Nanobody variants against the iron-sulfur cluster assembly protein CyaY

The target was the bacterial iron-sulfur cluster assembly protein CyaY: MENKEYFARVSELFERVEEKLDEFEDDIDYDPSPDKLMVNFEKSGKKVVINTQRAIKEIWLAGNSRGWHFQFQQEKEIWFANAEQEEFYQCLANLLSENLGQSVSFS

The starting nanobody, numbered sequentially along its chain rather than by an antibody scheme: QLQLVESGGGLVQAGGSMRLSCAASGSISNSLMGWHRQAPGKQRELVAAIFEDKIYYDDSVKGRFTISRDNTKNTVYLQMNSLKVEDTAVYYCARKQLVDDDSEEYWGQGTQVTVSS

All structures and effects on binding described here were predicted by computation, and none was measured in the laboratory.

Variant 1 made the change L98G in CDR3, and predicted binding was weaker than for the starting design, which served as the template. Binder Leu98 had rested against Trp60, Ala62, Gly67 and His69 on the target's strands. With glycine there, the nanobody could not be placed on the target with confidence. Glycine has no side chain, so the change probably removed nonpolar cover from this patch and may also have loosened the loop. Leu98 was kept.

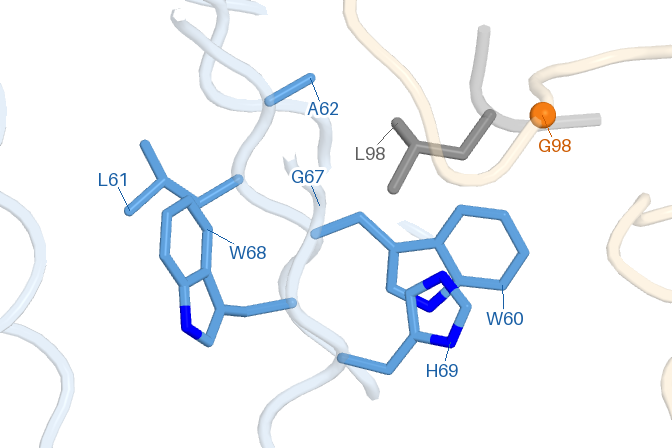
Close-up of L98G, with the old side chain in gray, the new residue in orange and target residues, including Trp60, Ala62, Gly67 and His69, in blue. These views use one predicted model apiece and draw its polar contacts as dashes; some don't hold up in repeat predictions, and the text doesn't count them.

Variant 2 carried F51L in CDR2, which reduced predicted binding. In the template, binder Phe51 lay against target Ile56, Glu58, Trp60 and His69. The leucine variant gave no reliable bound arrangement, so its contacts could not be read. Leucine is still hydrophobic, which suggests that the site benefits from the size or flat face of the ring as well. The template did not change.

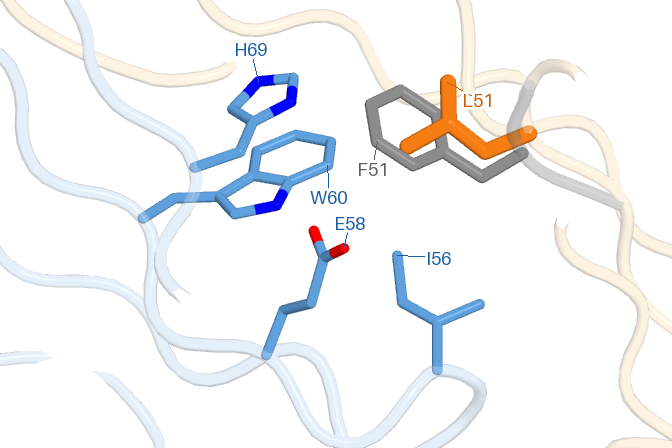
Close-up of F51L with target Ile56, Glu58, Trp60 and His69.

Variant 3 introduced K54D in CDR2, and predicted affinity decreased sharply. Binder Lys54 had formed a salt bridge with target Glu58 while lying against that residue, Ile56 and Gln71. The position of the aspartate variant on the target was uncertain. A likely explanation is that a short acidic side chain gave up the reach of lysine and put a negative charge near the glutamate. Lys54 stayed.

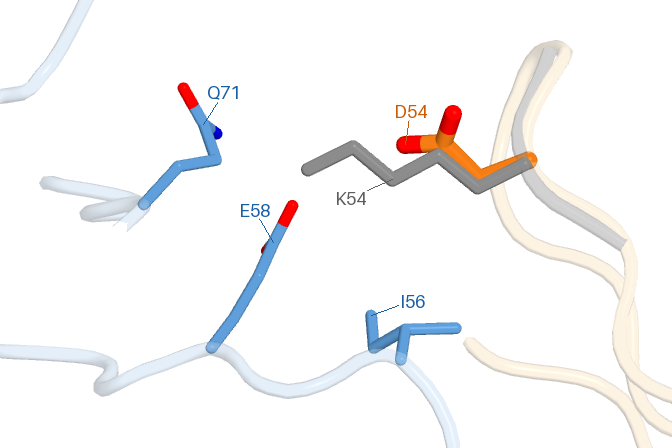
Close-up of K54D, with the variant superimposed on the template's pose, beside target Ile56, Glu58 and Gln71.

Variant 4 combined F51Y and E52R in CDR2, and the pair was expected to reduce affinity. Tyrosine added a hydroxyl to the ring that sat among target Ile56, Glu58, Trp60 and His69. Arginine reversed the charge of binder Glu52, which had made no consistent contact with the target. No dependable model of the complex emerged, and the loss could not be assigned to either change. Neither was carried forward.

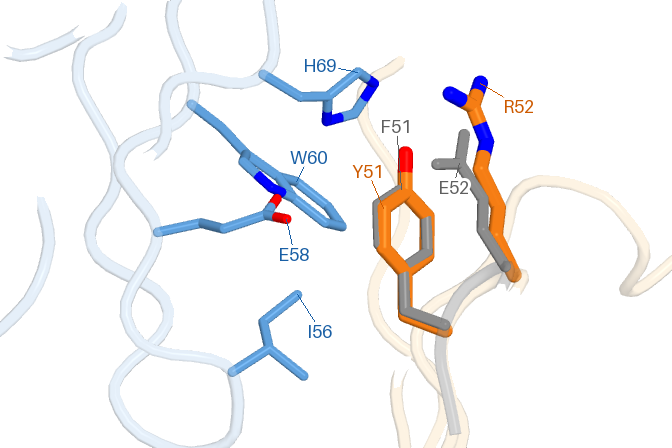
Close-up of F51Y and E52R with target Ile56, Glu58, Trp60 and His69.

With Y56L in CDR2, variant 5 had weaker predicted binding than the template. Binder Tyr56 had leaned on Ala55 in a target loop, whereas the leucine variant had no clearly defined binding position. The broad ring may cover the small alanine side chain in a way that the shorter, branched leucine cannot. Tyr56 was retained.

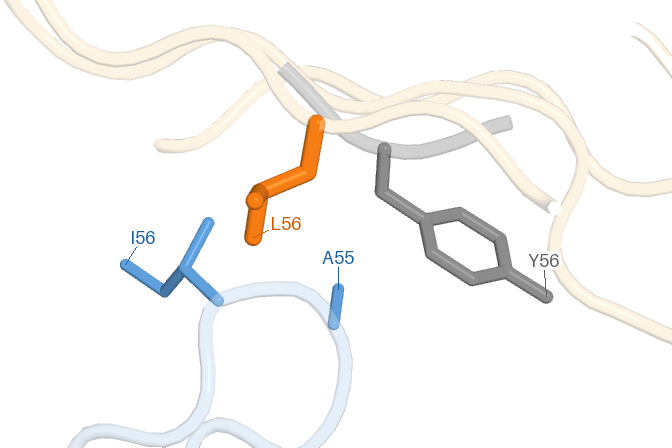
Close-up of Y56L with target Ala55 and Ile56.

Variant 6 made the change L98Y in CDR3, and predicted affinity decreased. The leucine's contacts with target Trp60, Ala62, Gly67 and His69 gave way to a complex too uncertain to interpret. Together with the glycine result, this suggested that the patch suits a medium-sized aliphatic side chain better than either an empty space or a large ring with a polar tip. The template kept its leucine.

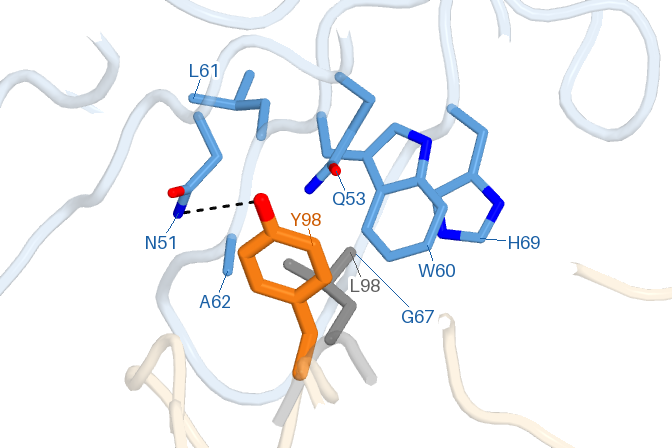
Close-up of L98Y with target residues including Asn51, Gln53, Trp60, Ala62 and His69.

Variant 7 carried D100L in CDR3 and left predicted binding essentially unchanged. Binder Asp100 had only grazed target Ala62, Gly63 and Ser65, while the leucine settled against Ser65. Elsewhere, binder Leu32 gained contact with target Gln53, and binder Asp102 formed a salt bridge with target Lys47. These additions brought no clear benefit, and the contacts alone did not explain why, although a small polar serine offers a leucine little hydrophobic surface. The change was not adopted.

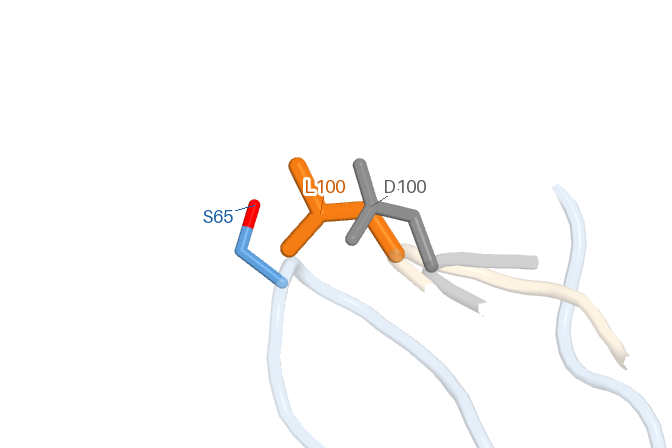
Close-up of D100L with target Ser65.

Variant 8 introduced K54Y in CDR2, and predicted binding was much weaker. Tyrosine could not reproduce the lysine's salt bridge to target Glu58, and the modelling did not settle on a trustworthy complex. Since an acidic residue and a neutral aromatic one had both fared badly here, the positive charge on a long, flexible side chain was probably what mattered. Lys54 again remained.

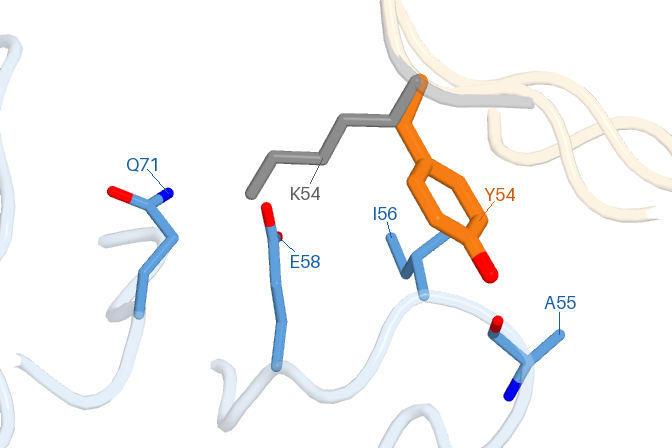
Close-up of K54Y, with the variant superimposed on the template's pose, beside target Ala55, Ile56, Glu58 and Gln71.

Variant 9 paired Q97K with D100G in CDR3, and predicted binding improved. Binder Lys97 made only glancing contact with target Trp60, as the glutamine had. Gly100 kept the aspartate's light contact with target Ala62, Gly63 and Ser65 and also brushed Arg66. Such small differences did not account for the gain. Glycine may have let the loop approach the target more easily, and both changes made the binder's net charge more positive, but neither change was tested alone. This variant became the template.

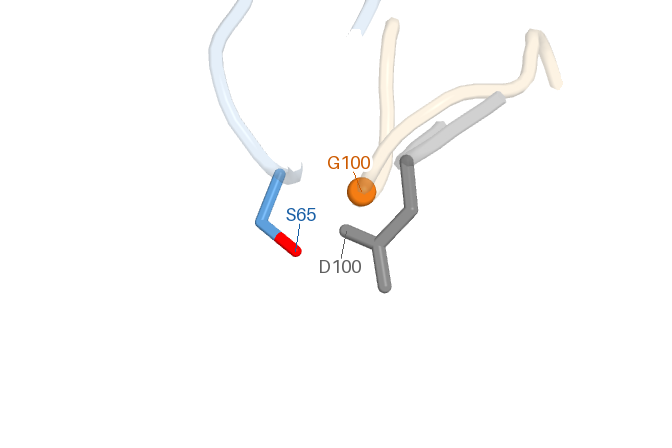
Close-up of D100G with target Ser65.

Variant 10 added S103V in CDR3, and predicted affinity increased. Binder Ser103 had made a hydrogen bond to target Asn51, whereas valine fitted against both Asn51 and Trp60. The rest of the loop adjusted too. The backbone of binder Gly100 now formed hydrogen bonds with the backbone of target Gly63 and Ser65, binder Leu98 regained close contact with target Ala62, and binder Asp101 lost contact with target Gly63. A compact nonpolar group beside the tryptophan ring plausibly outweighed the serine's hydrogen bond and helped seat the loop for main-chain pairing. Val103 joined Lys97 and Gly100 in the template.

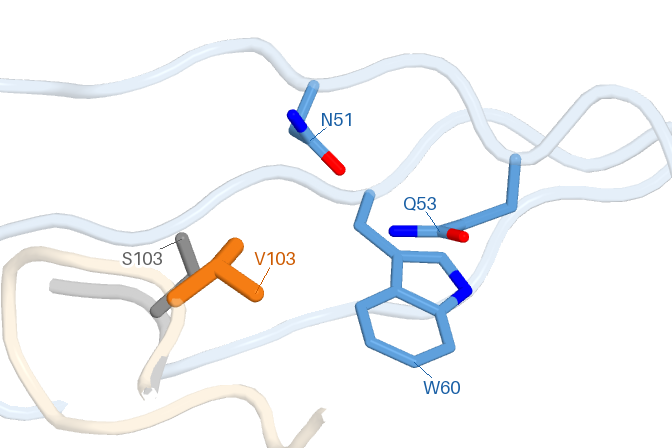
Close-up of S103V with target Asn51, Gln53 and Trp60.

Variant 11 combined F51Y in CDR2 with K97E in CDR3, and predicted binding was reduced. Binder Tyr51 kept the phenylalanine's contacts and added a hydrogen bond to target His69, while Glu97, like the lysine, only skimmed target Trp60. However, binder Gly100 lost its backbone hydrogen bonds to target Gly63 and Ser65, and binder Asp101 came away from target Lys47. The disturbance in CDR3 appeared to cost more than the new hydrogen bond returned, though either change could have caused it. Both were dropped.

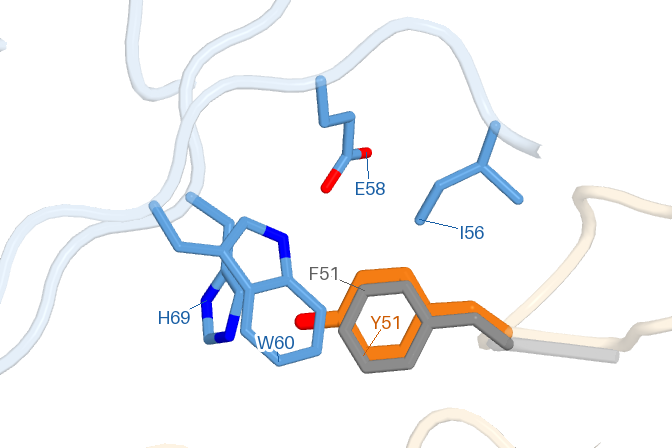
Close-up of F51Y with target Ile56, Glu58, Trp60 and His69.

In variant 12, V99T in CDR3 was expected to enhance affinity. Binder Val99 had been at the fringe of target Ala62 and Arg66, and threonine remained there while also lightly touching Gly67. Binder Asp101 lost its contact with target Lys47. These contacts offered no clear reason for the improvement. Threonine has nearly the shape of valine with a hydroxyl in place of one methyl group, which may suit a partly exposed loop position. Thr99 was carried into the template.

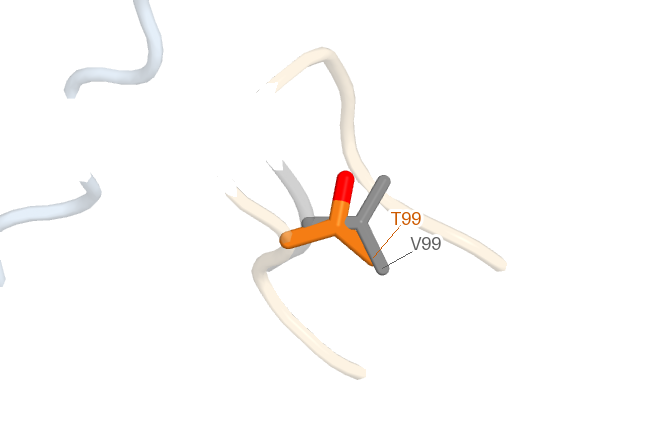
Close-up of V99T, with no target residue near enough to be drawn.

Variant 13 made the changes T99I and V103I in CDR3, and predicted affinity fell steeply. Binder Ile99 had no persistent contact with the target, while Ile103 lay against target Asn51 and Trp60 as valine had. Losses appeared elsewhere: the backbone hydrogen bond between binder Gly100 and target Ser65, the salt bridge between binder Asp102 and target Lys36, and the close packing of binder Lys54 against target Glu58. Extra bulk at one or both positions may have pushed the loop out of place. The template kept Thr99 and Val103.

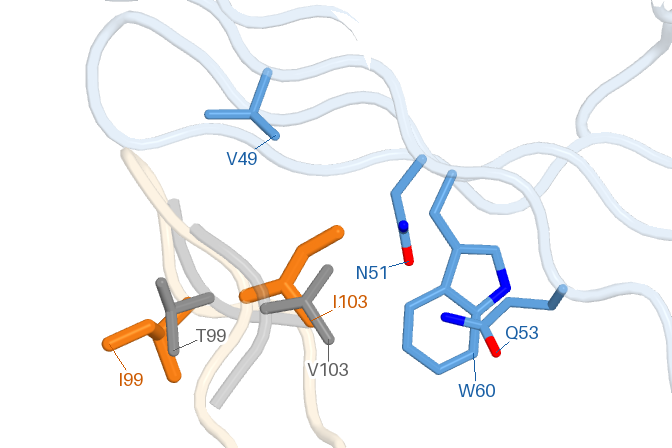
Close-up of V103I and T99I with target Val49, Asn51, Gln53 and Trp60.

Variant 14 carried F51Y in CDR2 and G100A in CDR3, and predicted binding was greatly reduced. Binder Tyr51 again formed a hydrogen bond to target His69, but neither it nor binder Lys54 remained packed against target Glu58. Ala100 kept the backbone hydrogen bond to target Gly63, exchanged the one to Ser65 for one to Arg66, and pressed against Ser65. This suggested a shift in how the backbones paired, although this variant alone could not separate the effects of the two changes. Neither was kept.

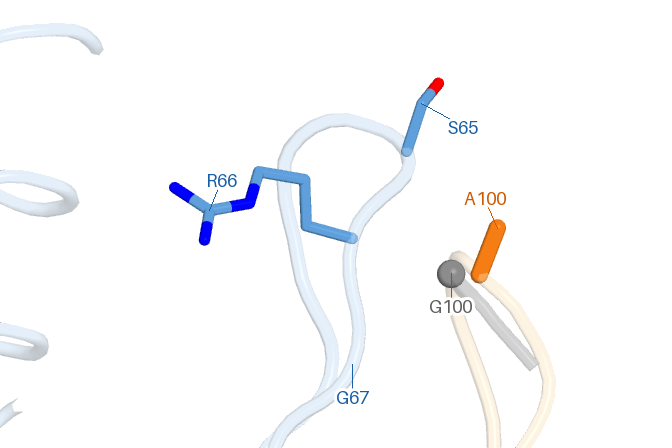
Close-up of G100A in variant 14 with target Ser65, Arg66 and Gly67.

Variant 15 made the change G100A alone, and predicted binding was far weaker than for the template. The alanine held the backbone hydrogen bond to target Gly63 but lost the one to Ser65, resting against that residue instead. One added methyl group was thus enough for a large loss without F51Y. Glycine probably permits a close approach or a backbone conformation that alanine disfavors. The earlier neutral exchange of aspartate for leucine fitted this reading, since neither of those residues had made the backbone bonds. Gly100 stayed.

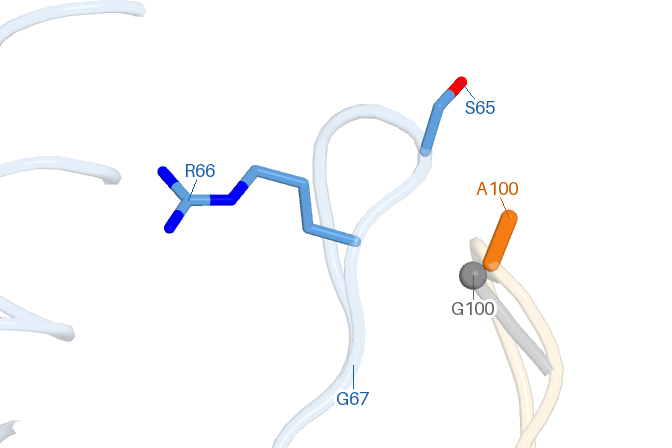
Close-up of G100A in variant 15 with target Ser65, Arg66 and Gly67.

Variant 16 combined F51G in CDR2 with G100A in CDR3 and showed a large decrease in predicted affinity. Binder Gly51 retained none of the ring's steady contacts with target Ile56, Glu58, Trp60 and His69. Ala100 touched target Ser65, but the backbone bonds to both Gly63 and Ser65 were gone. Binder Lys96 gained contact with target Trp60, while binder Lys54 lost its packing against target Glu58. Removing the ring was probably harmful, but G100A had caused a large loss by itself, so the share due to F51G was unclear. The template was left as it was.

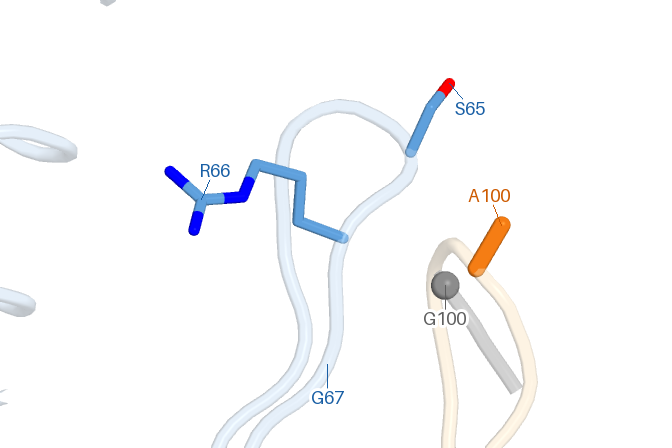
Close-up of G100A in variant 16 with target Ser65, Arg66 and Gly67.

Variant 17 introduced L98F in CDR3, a change expected to reduce affinity considerably. Phenylalanine kept the leucine's contacts with target Trp60, Ala62, Gly67, Trp68 and His69 and reached Leu61 as well. Binder Lys96 also gained a hydrogen bond to target Gln53, but binder Gly100 lost its backbone bond to target Gly63. The larger ring may have propped the loop away from the target backbone, so that touching more residues gave a poorer fit. Leucine, which had now outperformed glycine, tyrosine and phenylalanine, was retained.

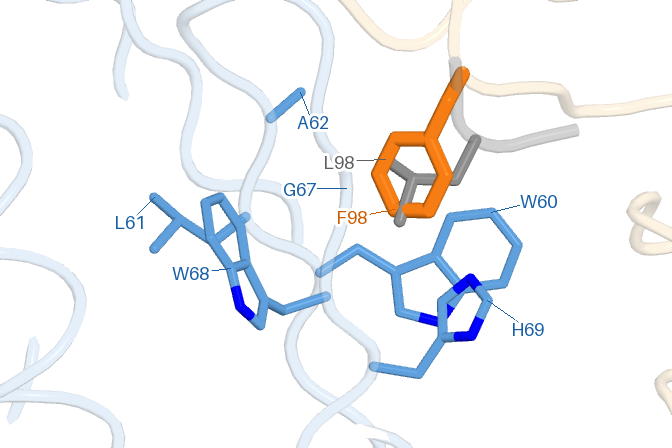
Close-up of L98F with target Trp60, Leu61, Ala62, Gly67, Trp68 and His69.

Variant 18 paired K96N with K97G in CDR3, and predicted binding was weaker. Before and after the changes, binder position 96 made only marginal contact with target Gln53 and Trp60, and position 97 with Trp60. Binder Lys54 lost its packing against target Glu58. The local contacts did not explain the result, which might reflect the loss of positive charge or a more flexible base to the loop. Neither change was adopted.

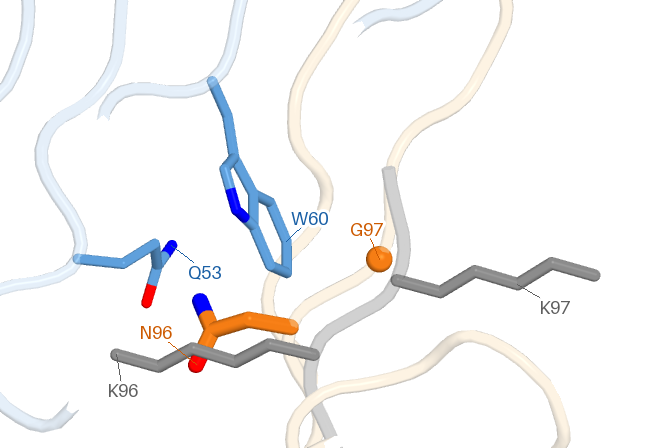
Close-up of K96N and K97G with target Gln53 and Trp60.

The best design overall was variant 12, which carried Q97K, V99T, D100G and S103V. Its predicted binding was much stronger than that of the starting design, and its interface was modelled with confidence. Its sequence was: QLQLVESGGGLVQAGGSMRLSCAASGSISNSLMGWHRQAPGKQRELVAAIFEDKIYYDDSVKGRFTISRDNTKNTVYLQMNSLKVEDTAVYYCARKKLTGDDVEEYWGQGTQVTVSS

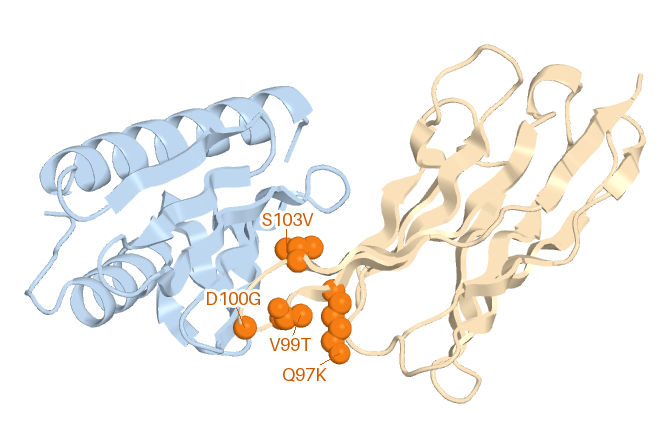
The whole final complex, with the target in pale blue, the binder in pale orange and the side chains that differ from the start as orange spheres.

Taken together, the predictions favored a binder that covers the strand surface around target Trp60 with nonpolar side chains of closely matched size. Binder Leu32, Phe51, Leu98 and Val103 all met that tryptophan, and binder Tyr56 covered target Ala55. Among the residues tried, the preferences were phenylalanine at 51, tyrosine at 56, leucine at 98 and valine at 103. Complementary charges accompanied this patch, with binder Lys54 paired to target Glu58 and binder Asp102 to target Lys36 and Lys47, although Asp102, like Leu32, was never varied. In CDR3, the models favored threonine at 99 and glycine at 100, where the binder's backbone bonded to that of target Gly63 and Ser65.

The predictions argued most strongly against replacing binder Lys54, adding a side chain at Gly100 once the backbones had paired, or putting phenylalanine at 98. They also disfavored glycine or tyrosine at 98 and leucine at 51 or 56. Tyrosine at 51, isoleucine at 99 and 103, and removal of the lysines at 96 and 97 appeared only in combinations with weaker predicted binding, so their individual costs remained uncertain. Added contacts were not expected to help when they came at the expense of the backbone pairing in CDR3.